Edits to a minibinder against a Bacteroidota copper chaperone

The target is a copper chaperone from Bacteroidota, possibly one domain of a longer protein.

Target sequence: MKYELTLDGMSCGHCVKAVEEALARVENIQVESVEIGRAIIASDNMMAVQAQISEELEEEGYPLKNAELH

Starting binder, 93 residues: SSKTQAAMLAFIKMIIESYKKNGKVVFSEKDKDYVDAISKALGKSKEELEEMFDNILEEAGDDLSVKAVDQAMIKFMSFETQKKFTAAIKALA

Predicted structure:
Amino acid sequence: MKYELTLDGMSCGHCVKAVEEALARVENIQVESVEIGRAIIASDNMMAVQAQISEELEEEGYPLKNAELH
Amino acid sequence: SSKTQAAMLAFIKMIIESYKKNGKVVFSEKDKDYVDAISKALGKSKEELEEMFDNILEEAGDDLSVKAVDQAMIKFMSFETQKKFTAAIKALA
Repeated sequence: MKYELTLDGMSCGHCVKAVEEALARVENIQVESVEIGRAIIASDNMMAVQAQISEELEEEGYPLKNAELH
Repeated sequence: SSKTQAAMLAFIKMIIESYKKNGKVVFSEKDKDYVDAISKALGKSKEELEEMFDNILEEAGDDLSVKAVDQAMIKFMSFETQKKFTAAIKALA
């Protein structure tokens, strides 16, 4: 299933690369797209991966503000 | 971490099995660590948690797969509740 992530703190294009790299470190997801303030990922078990997604994004300064089915 | 992912999947499987066996979610003494952590994180009693997860399994519908229940959790829980819940599971992992 695909989920839309709402991210805080992104203001420019190089932030997109940082988010892409952070999400690439998360196990068991597929990153479909990243743009300013928003990412689309695929996962079969979103509740299971959400903690790691939040951790990686917070560490880079882009806290996860929402996650919904896309 | 993979340990957090495994703990979450184990919890989801446990509530599915309870629901299939009992017709509703029932926590037993073997579930005490999960119940204590989630109860503290969400500010809900054991009985309130049973009702909440029972409602989530009803929302998941006829397909009581891990995937369907996961989707129902996302739909049923506010994002703030999801954060507290996942943090509780992480603390157990």

The site covers the target's helix from M46 to E55, the loop residues E27, N28, D44, N45 and L64, and strand residues including M1, Y3 and K65 to A67. The binder faces it with helices 1, 4 and 5. All structures and binding outcomes here are computed, not measured. Each candidate is compared with the parent sequence, the best design up to that point, and edited positions always belong to the binder.

Candidate 1. The edits are K to W at position 67 and Q to L at position 82, and the result is far inferior by the score. In the parent sequence, K67 rests on target M1, while Q82 lies against target M47 and hydrogen-bonds to target Q50. Leucine cannot make that bond and tryptophan adds bulk, but no reliable complex emerges to show which matters.

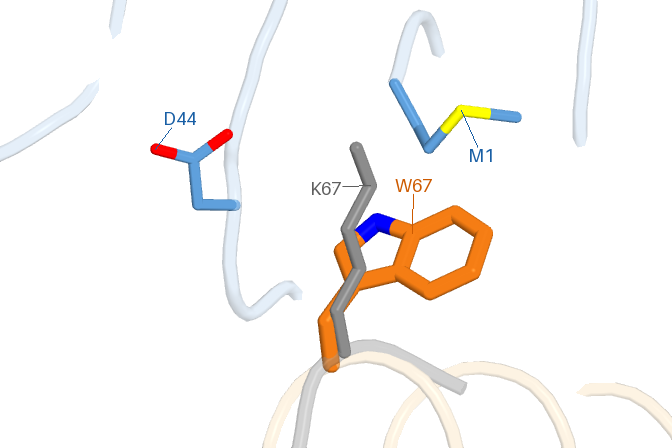
K to W at position 67 near target M1 and D44, with the old side chain gray, the new one orange and target residues blue. Dashes in these pictures mark polar contacts in a single prediction; the discussion ignores those that don't recur across predictions.

Candidate 2. K to P at position 67, with F to H at position 79, is expected to hurt. Binder residue 67 leaves target M1 and only grazes target D44, and proline may also strain helix 4. H79 keeps the phenylalanine's contacts with target L64, K65 and N66 and adds a hydrogen bond to the K65 backbone, yet the pair still falls short.

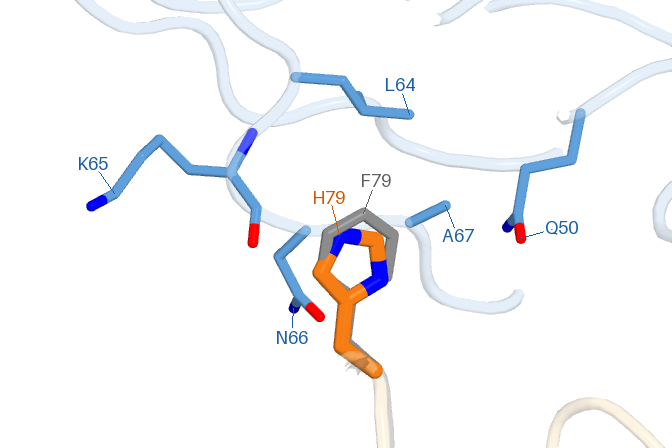
F to H at position 79, beside target L64, K65 and N66.

Candidate 3. This one combines F to T at position 79 with F to M at position 85 and is inferior by the score. T79 hydrogen-bonds to target N66 and the A67 backbone but no longer covers L64 or K65. M85 has less contact with target M47 than F85 did. Binder K83 and T86 pick up target L64 and M47 respectively, apparently too little to offset the lost aromatic packing.

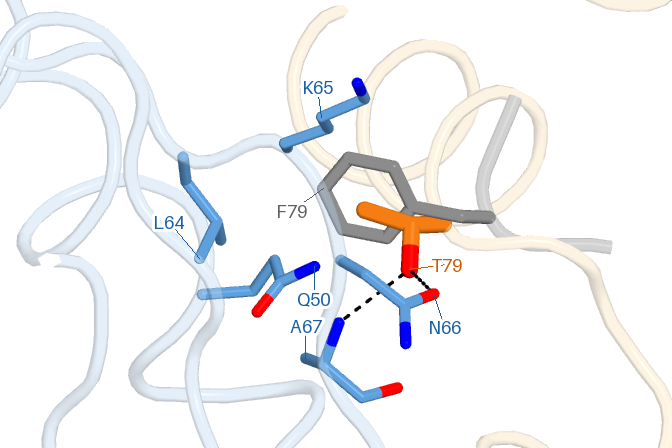
F to T at position 79, with target L64 through A67.

Candidate 4. L to M at position 9 and F to R at position 85 are expected to hurt badly. The old L9 sits on target N45 and A48, and F85 on target M47. The new complex is too uncertain to read, though a charge beside that nonpolar methionine is a plausible liability.

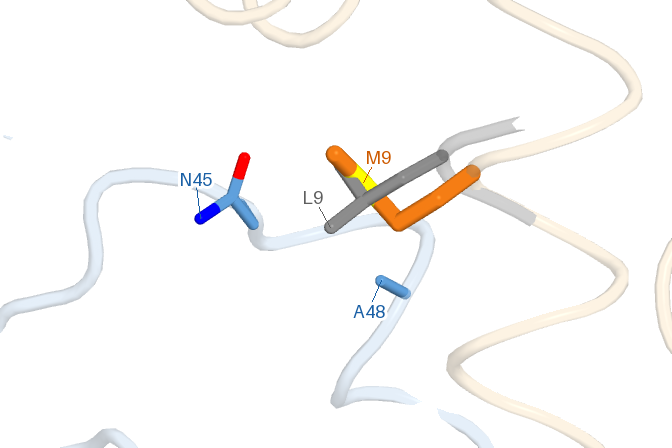
L to M at position 9, near target N45 and A48.

Candidate 5. With D to V at position 70 and F to I at position 85, the score is essentially unchanged. V70 still touches target N45 and M46 but loses the aspartate's hydrogen bonds to the M46 and M47 backbone. I85 only brushes target M47, and binder L9 loses its contacts. New packing by binder Q71, I74 and T86 may compensate. The parent sequence stays.

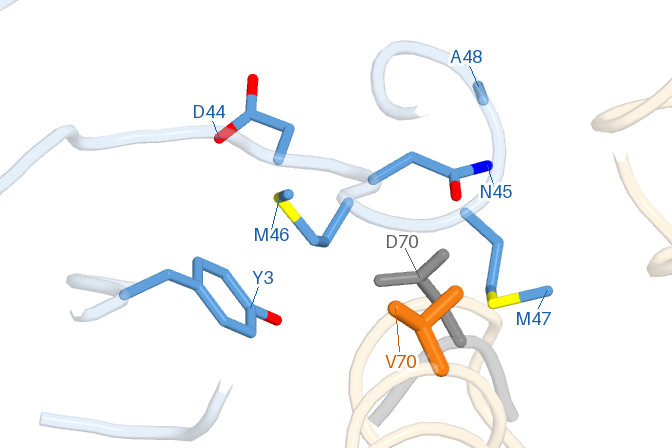
D to V at position 70, facing target N45, M46 and M47.

Candidate 6. Q to K at position 71, together with I to V at position 74, is superior by the score. K71 keeps the contact with target M1 and also reaches target L69, perhaps through its longer hydrocarbon stem. V74 covers target Y3, M46 and M47, as isoleucine did, with one carbon fewer. Binder K67 gains target D44, and binder T86 gains target M47. Both edits enter the parent sequence.

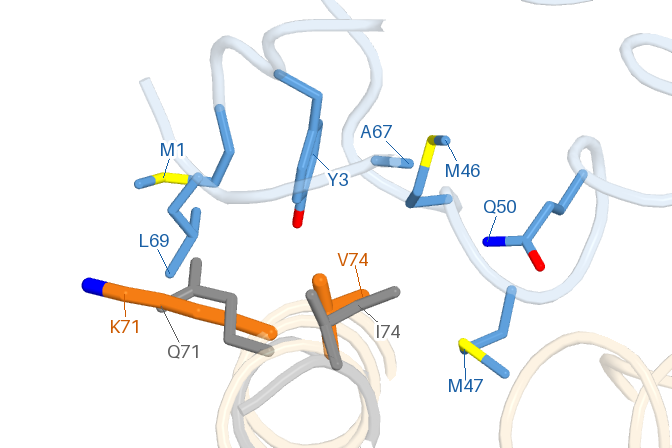
I to V at position 74 and Q to K at position 71, with target M1, Y3, M46, M47 and L69.

Candidate 7. S to L at position 2 and F to M at position 85 are expected to help. Serine hardly meets target E27 in the parent sequence, whereas leucine lies against it, presumably along the glutamate's nonpolar stem. M85 again makes little contact with target M47. That suggests the gain lies at position 2, although the edits are not separated. Both are carried forward.

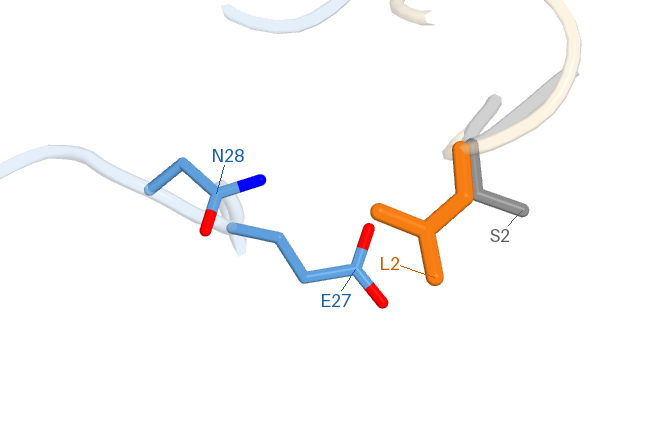
S to L at position 2, next to target E27 and N28.

Candidate 8. K to Q at position 71 and V to I at position 74 restore the starting residues, and the candidate is inferior by the score. Q71 holds target M1 but lets go of L69, while I74 has the same partners as valine. Binder S1 and K90 gain contacts with target Q52 and A51, which do not make up the difference. The K71 and V74 pair is thus favored in a second background.

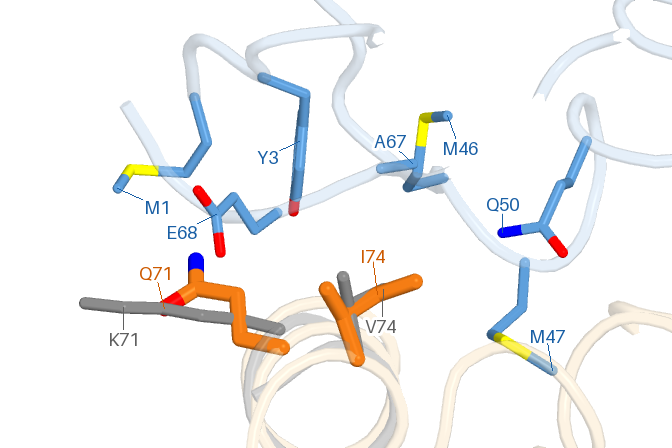
V to I at position 74 and K to Q at position 71, near target M1, Y3, M46 and M47.

Candidate 9. The edits K to E at position 71 and Q to F at position 82 prove far inferior by the score, and the binder has no dependable placement. The first reverses the charge of the side chain lying on target M1 and L69. The second removes the group that hydrogen-bonds to target Q50, as in candidate 1, so that bond may matter.

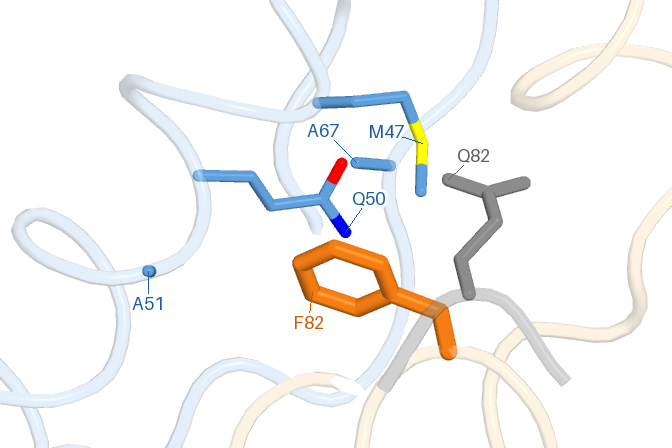
Q to F at position 82, among target M47, Q50 and A51.

Candidate 10. K to Y at position 67, with D to L at position 70, is expected to hurt severely. In the parent sequence, K67 now forms a salt bridge with target D44, and D70 bonds to the target's M46 and M47 backbone. Neither replacement can reproduce those interactions, and both are bulkier. The model gives no trustworthy arrangement, so the cause remains an inference.

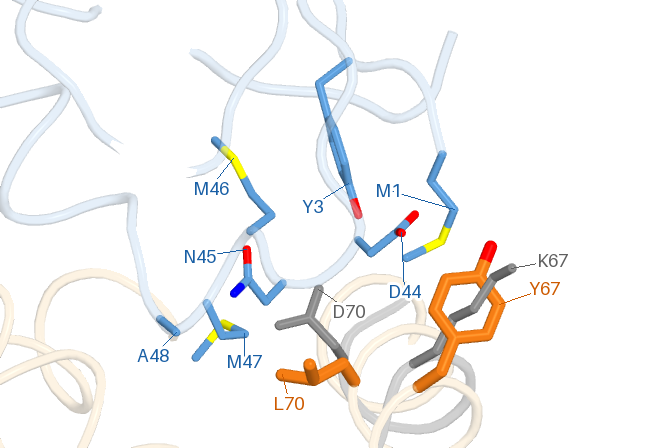
D to L at position 70 and K to Y at position 67, near target M1 and D44 through M47.

Candidate 11. Here I to Q at position 12 accompanies K to Q at position 83, and the pair is superior by the score. I12 merely grazes target M47, but Q12 hydrogen-bonds to target N45, one amide meeting another. Q83 has only faint contacts with target Q50, S54 and L64. Binder L9 loses target N45 and A48, while binder S1, M77 and K90 gain target Q52, M47 and A51 respectively. The new amide bond is a likely contributor, and both edits join the parent sequence.

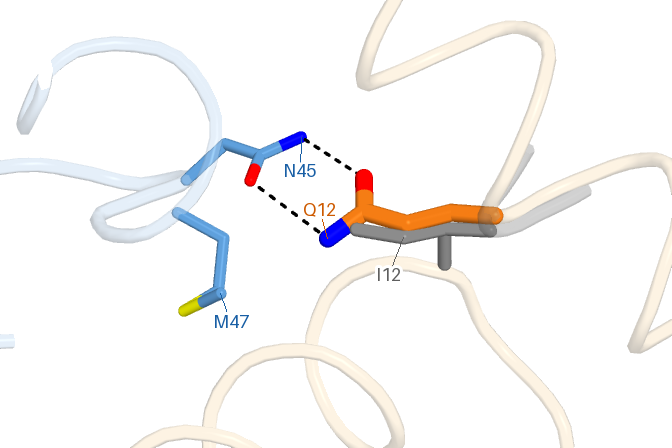
I to Q at position 12, with target N45 and M47.

Candidate 12. M to I at position 14 and D to K at position 33 leave the score about level. Neither position has a lasting contact with the target before or after, which fits the lack of effect. The edits are not kept.

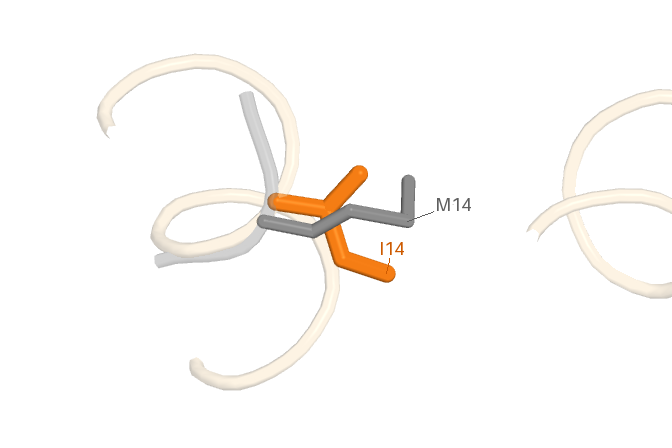
M to I at position 14, with no target residue close enough to draw.

Candidate 13. K to E at position 40, paired with D to E at position 62, is expected to make little difference. These residues, in binder helix 2 and a loop, stay clear of the target, so even a charge reversal seems tolerated. The parent sequence stands.

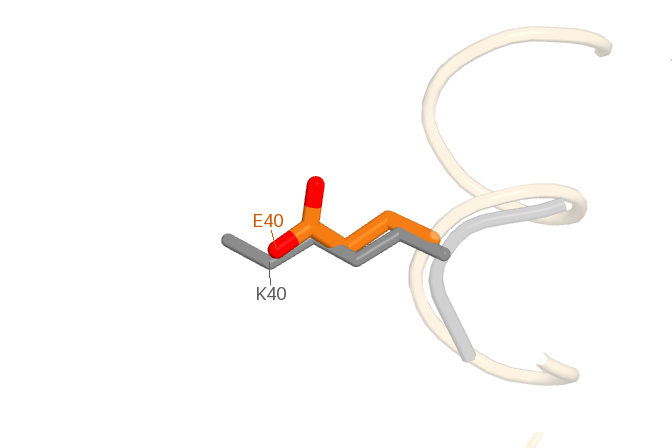
K to E at position 40, with no target residue nearby.

Candidate 14. Q to N at position 12 and D to I at position 70 make a candidate that is far inferior by the score. Asparagine is one carbon shorter and may not reach target N45, and isoleucine cannot bond to the target's M46 and M47 backbone. Two neighboring polar contacts may be lost at once, but the complex is too poorly defined to confirm this.

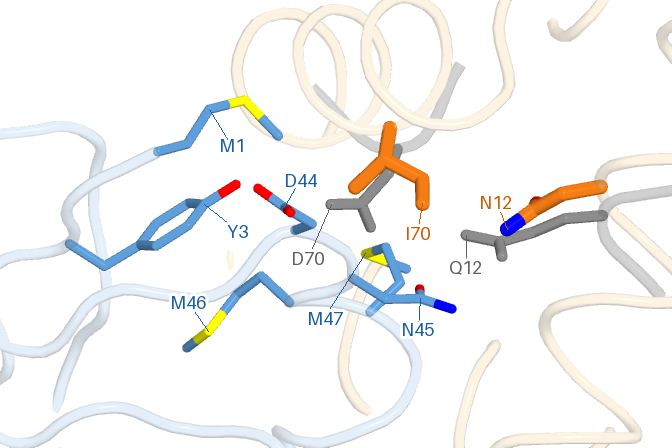
D to I at position 70 and Q to N at position 12, around target N45, M46 and M47.

Candidate 15. D to S at position 70, with F to Y at position 79, is expected to hurt. S70 keeps both backbone bonds and adds one to target N45, but stops packing against M46 and M47. Y79 retains target L64 through A67 and bonds to the L64 backbone. Binder M77 and T86 lose target M47, though other contacts form elsewhere. Thinner coverage of that methionine may outweigh the extra hydrogen bonds.

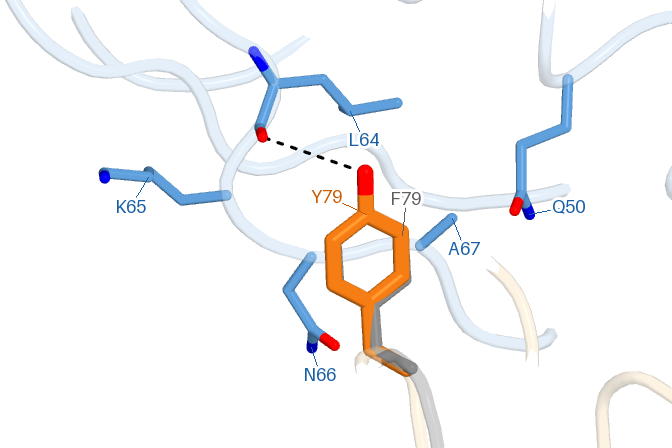
F to Y at position 79, along target L64 through A67.

Candidate 16. For K to E at position 30 and D to K at position 33, the score is much the same. Both charge reversals lie in binder helix 2, without steady contact with the target, and neither is carried forward.

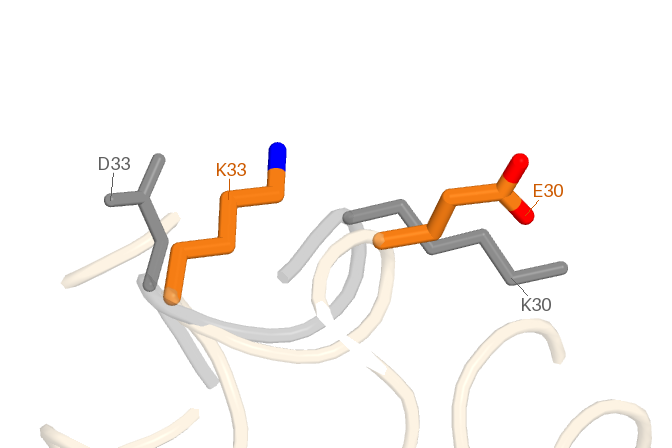
K to E at position 30 and D to K at position 33, with no target residue within drawing range.

Candidate 17. D to I at position 70 plus V to I at position 74 is inferior by the score. I70 loses the backbone bonds and touches only target M1 and N45. I74 keeps target Y3 and M46 but loses M47, as does binder M77, so the methionine is again less enclosed. The setback is milder than in candidate 14, hinting that Q12 is worth keeping, although position 74 also differs.

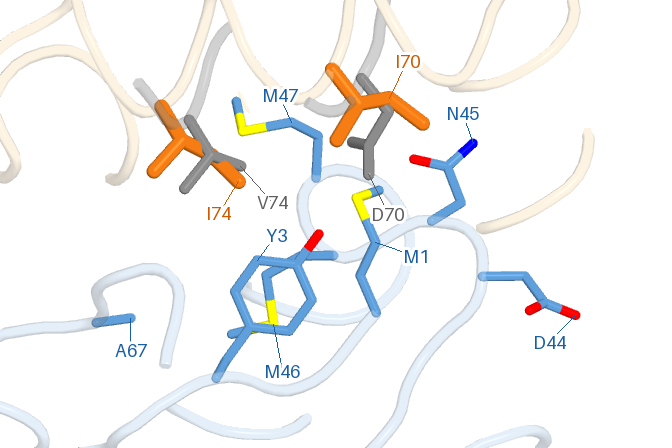
D to I at position 70 and V to I at position 74, near target M1, Y3, N45, M46 and M47.

Candidate 18. L to K at position 2 and V to M at position 74 come out roughly even by the score. K2 makes only slight contact with target E27, despite their opposite charges. M74 keeps target Y3, M46 and M47 and extends to A67, so a longer, flexible side chain fits here. Binder Q83 gains a bond to target S54, while binder D70 stops packing on target M47. Gains and losses may cancel, and the parent sequence is retained.

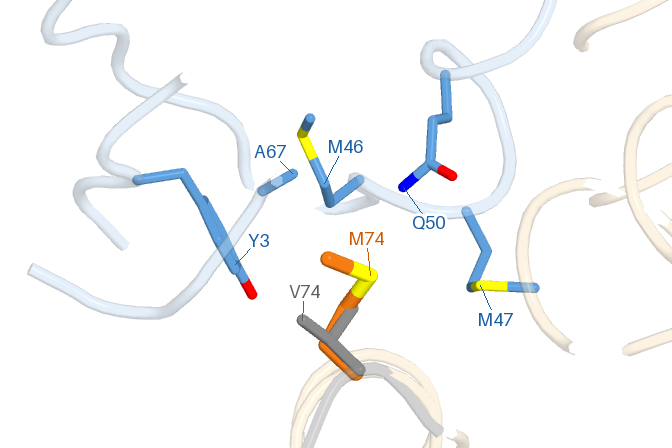
V to M at position 74, among target Y3, M46, M47 and A67.

Candidate 19. M to L at position 8, with D to F at position 70, is expected to hurt greatly. L8 keeps target A48 but loses M47. F70 gives up the backbone bonds and lies instead against target Y3, M46, E68 and L69. Binder L9 regains its contacts, but binder Q5, K71 and V74 each lose one, suggesting that the ring displaces the binder.

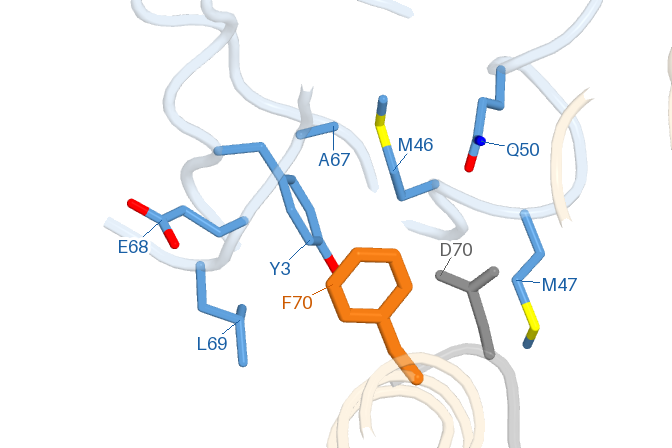
D to F at position 70, with the old binder laid onto the new pose, near target Y3, M46, E68 and L69.

The best design overall is candidate 11, which is far superior to the start by the score and has a confidently predicted interface. It carries L2, Q12, K71, V74, Q83 and M85.

Final sequence: SLKTQAAMLAFQKMIIESYKKNGKVVFSEKDKDYVDAISKALGKSKEELEEMFDNILEEAGDDLSVKAVDKAMVKFMSFETQQKMTAAIKALA

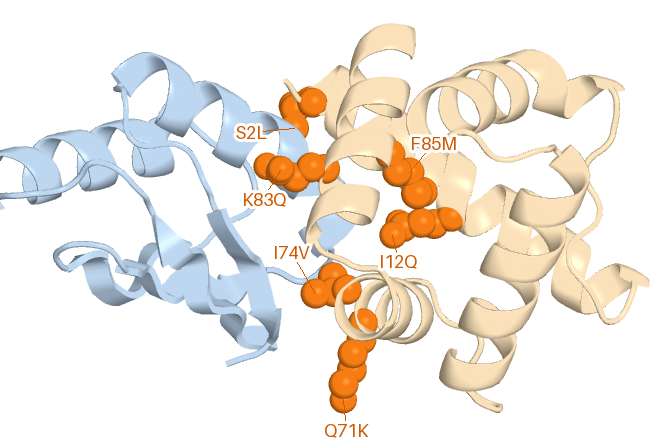
The whole final complex, with the target pale blue, the binder pale orange and side chains that differ from the start as orange spheres.

The predictions favor a binder that surrounds target M47, here with M8, D70, M73, V74, M77, Q82 and T86. Binder position 74 suits a nonpolar side chain, with valine favored alongside K71 and methionine apparently tolerated. Lysine at 71 spans target M1 and L69, leucine at 2 covers target E27, and phenylalanine at 79 lies along target L64 to A67.

Around that packing, the favored polar residues are binder Q12 for target N45, Q82 for target Q50, and D70 for the target's M46 and M47 backbone. Binder Q5, bonded to target E27, N28 and Q52, and binder K90, paired with target E55, also belong to the modelled interface but are never varied.

Since every candidate carries two edits, the cautions are provisional. The predictions argue against leucine, isoleucine or phenylalanine at binder position 70, where valine is tolerated in one pairing. They also disfavor aromatics or proline at 67, hydrophobic replacements at 82, and more polar residues at 79, even when these add hydrogen bonds. The edits tried away from the interface are expected to change little.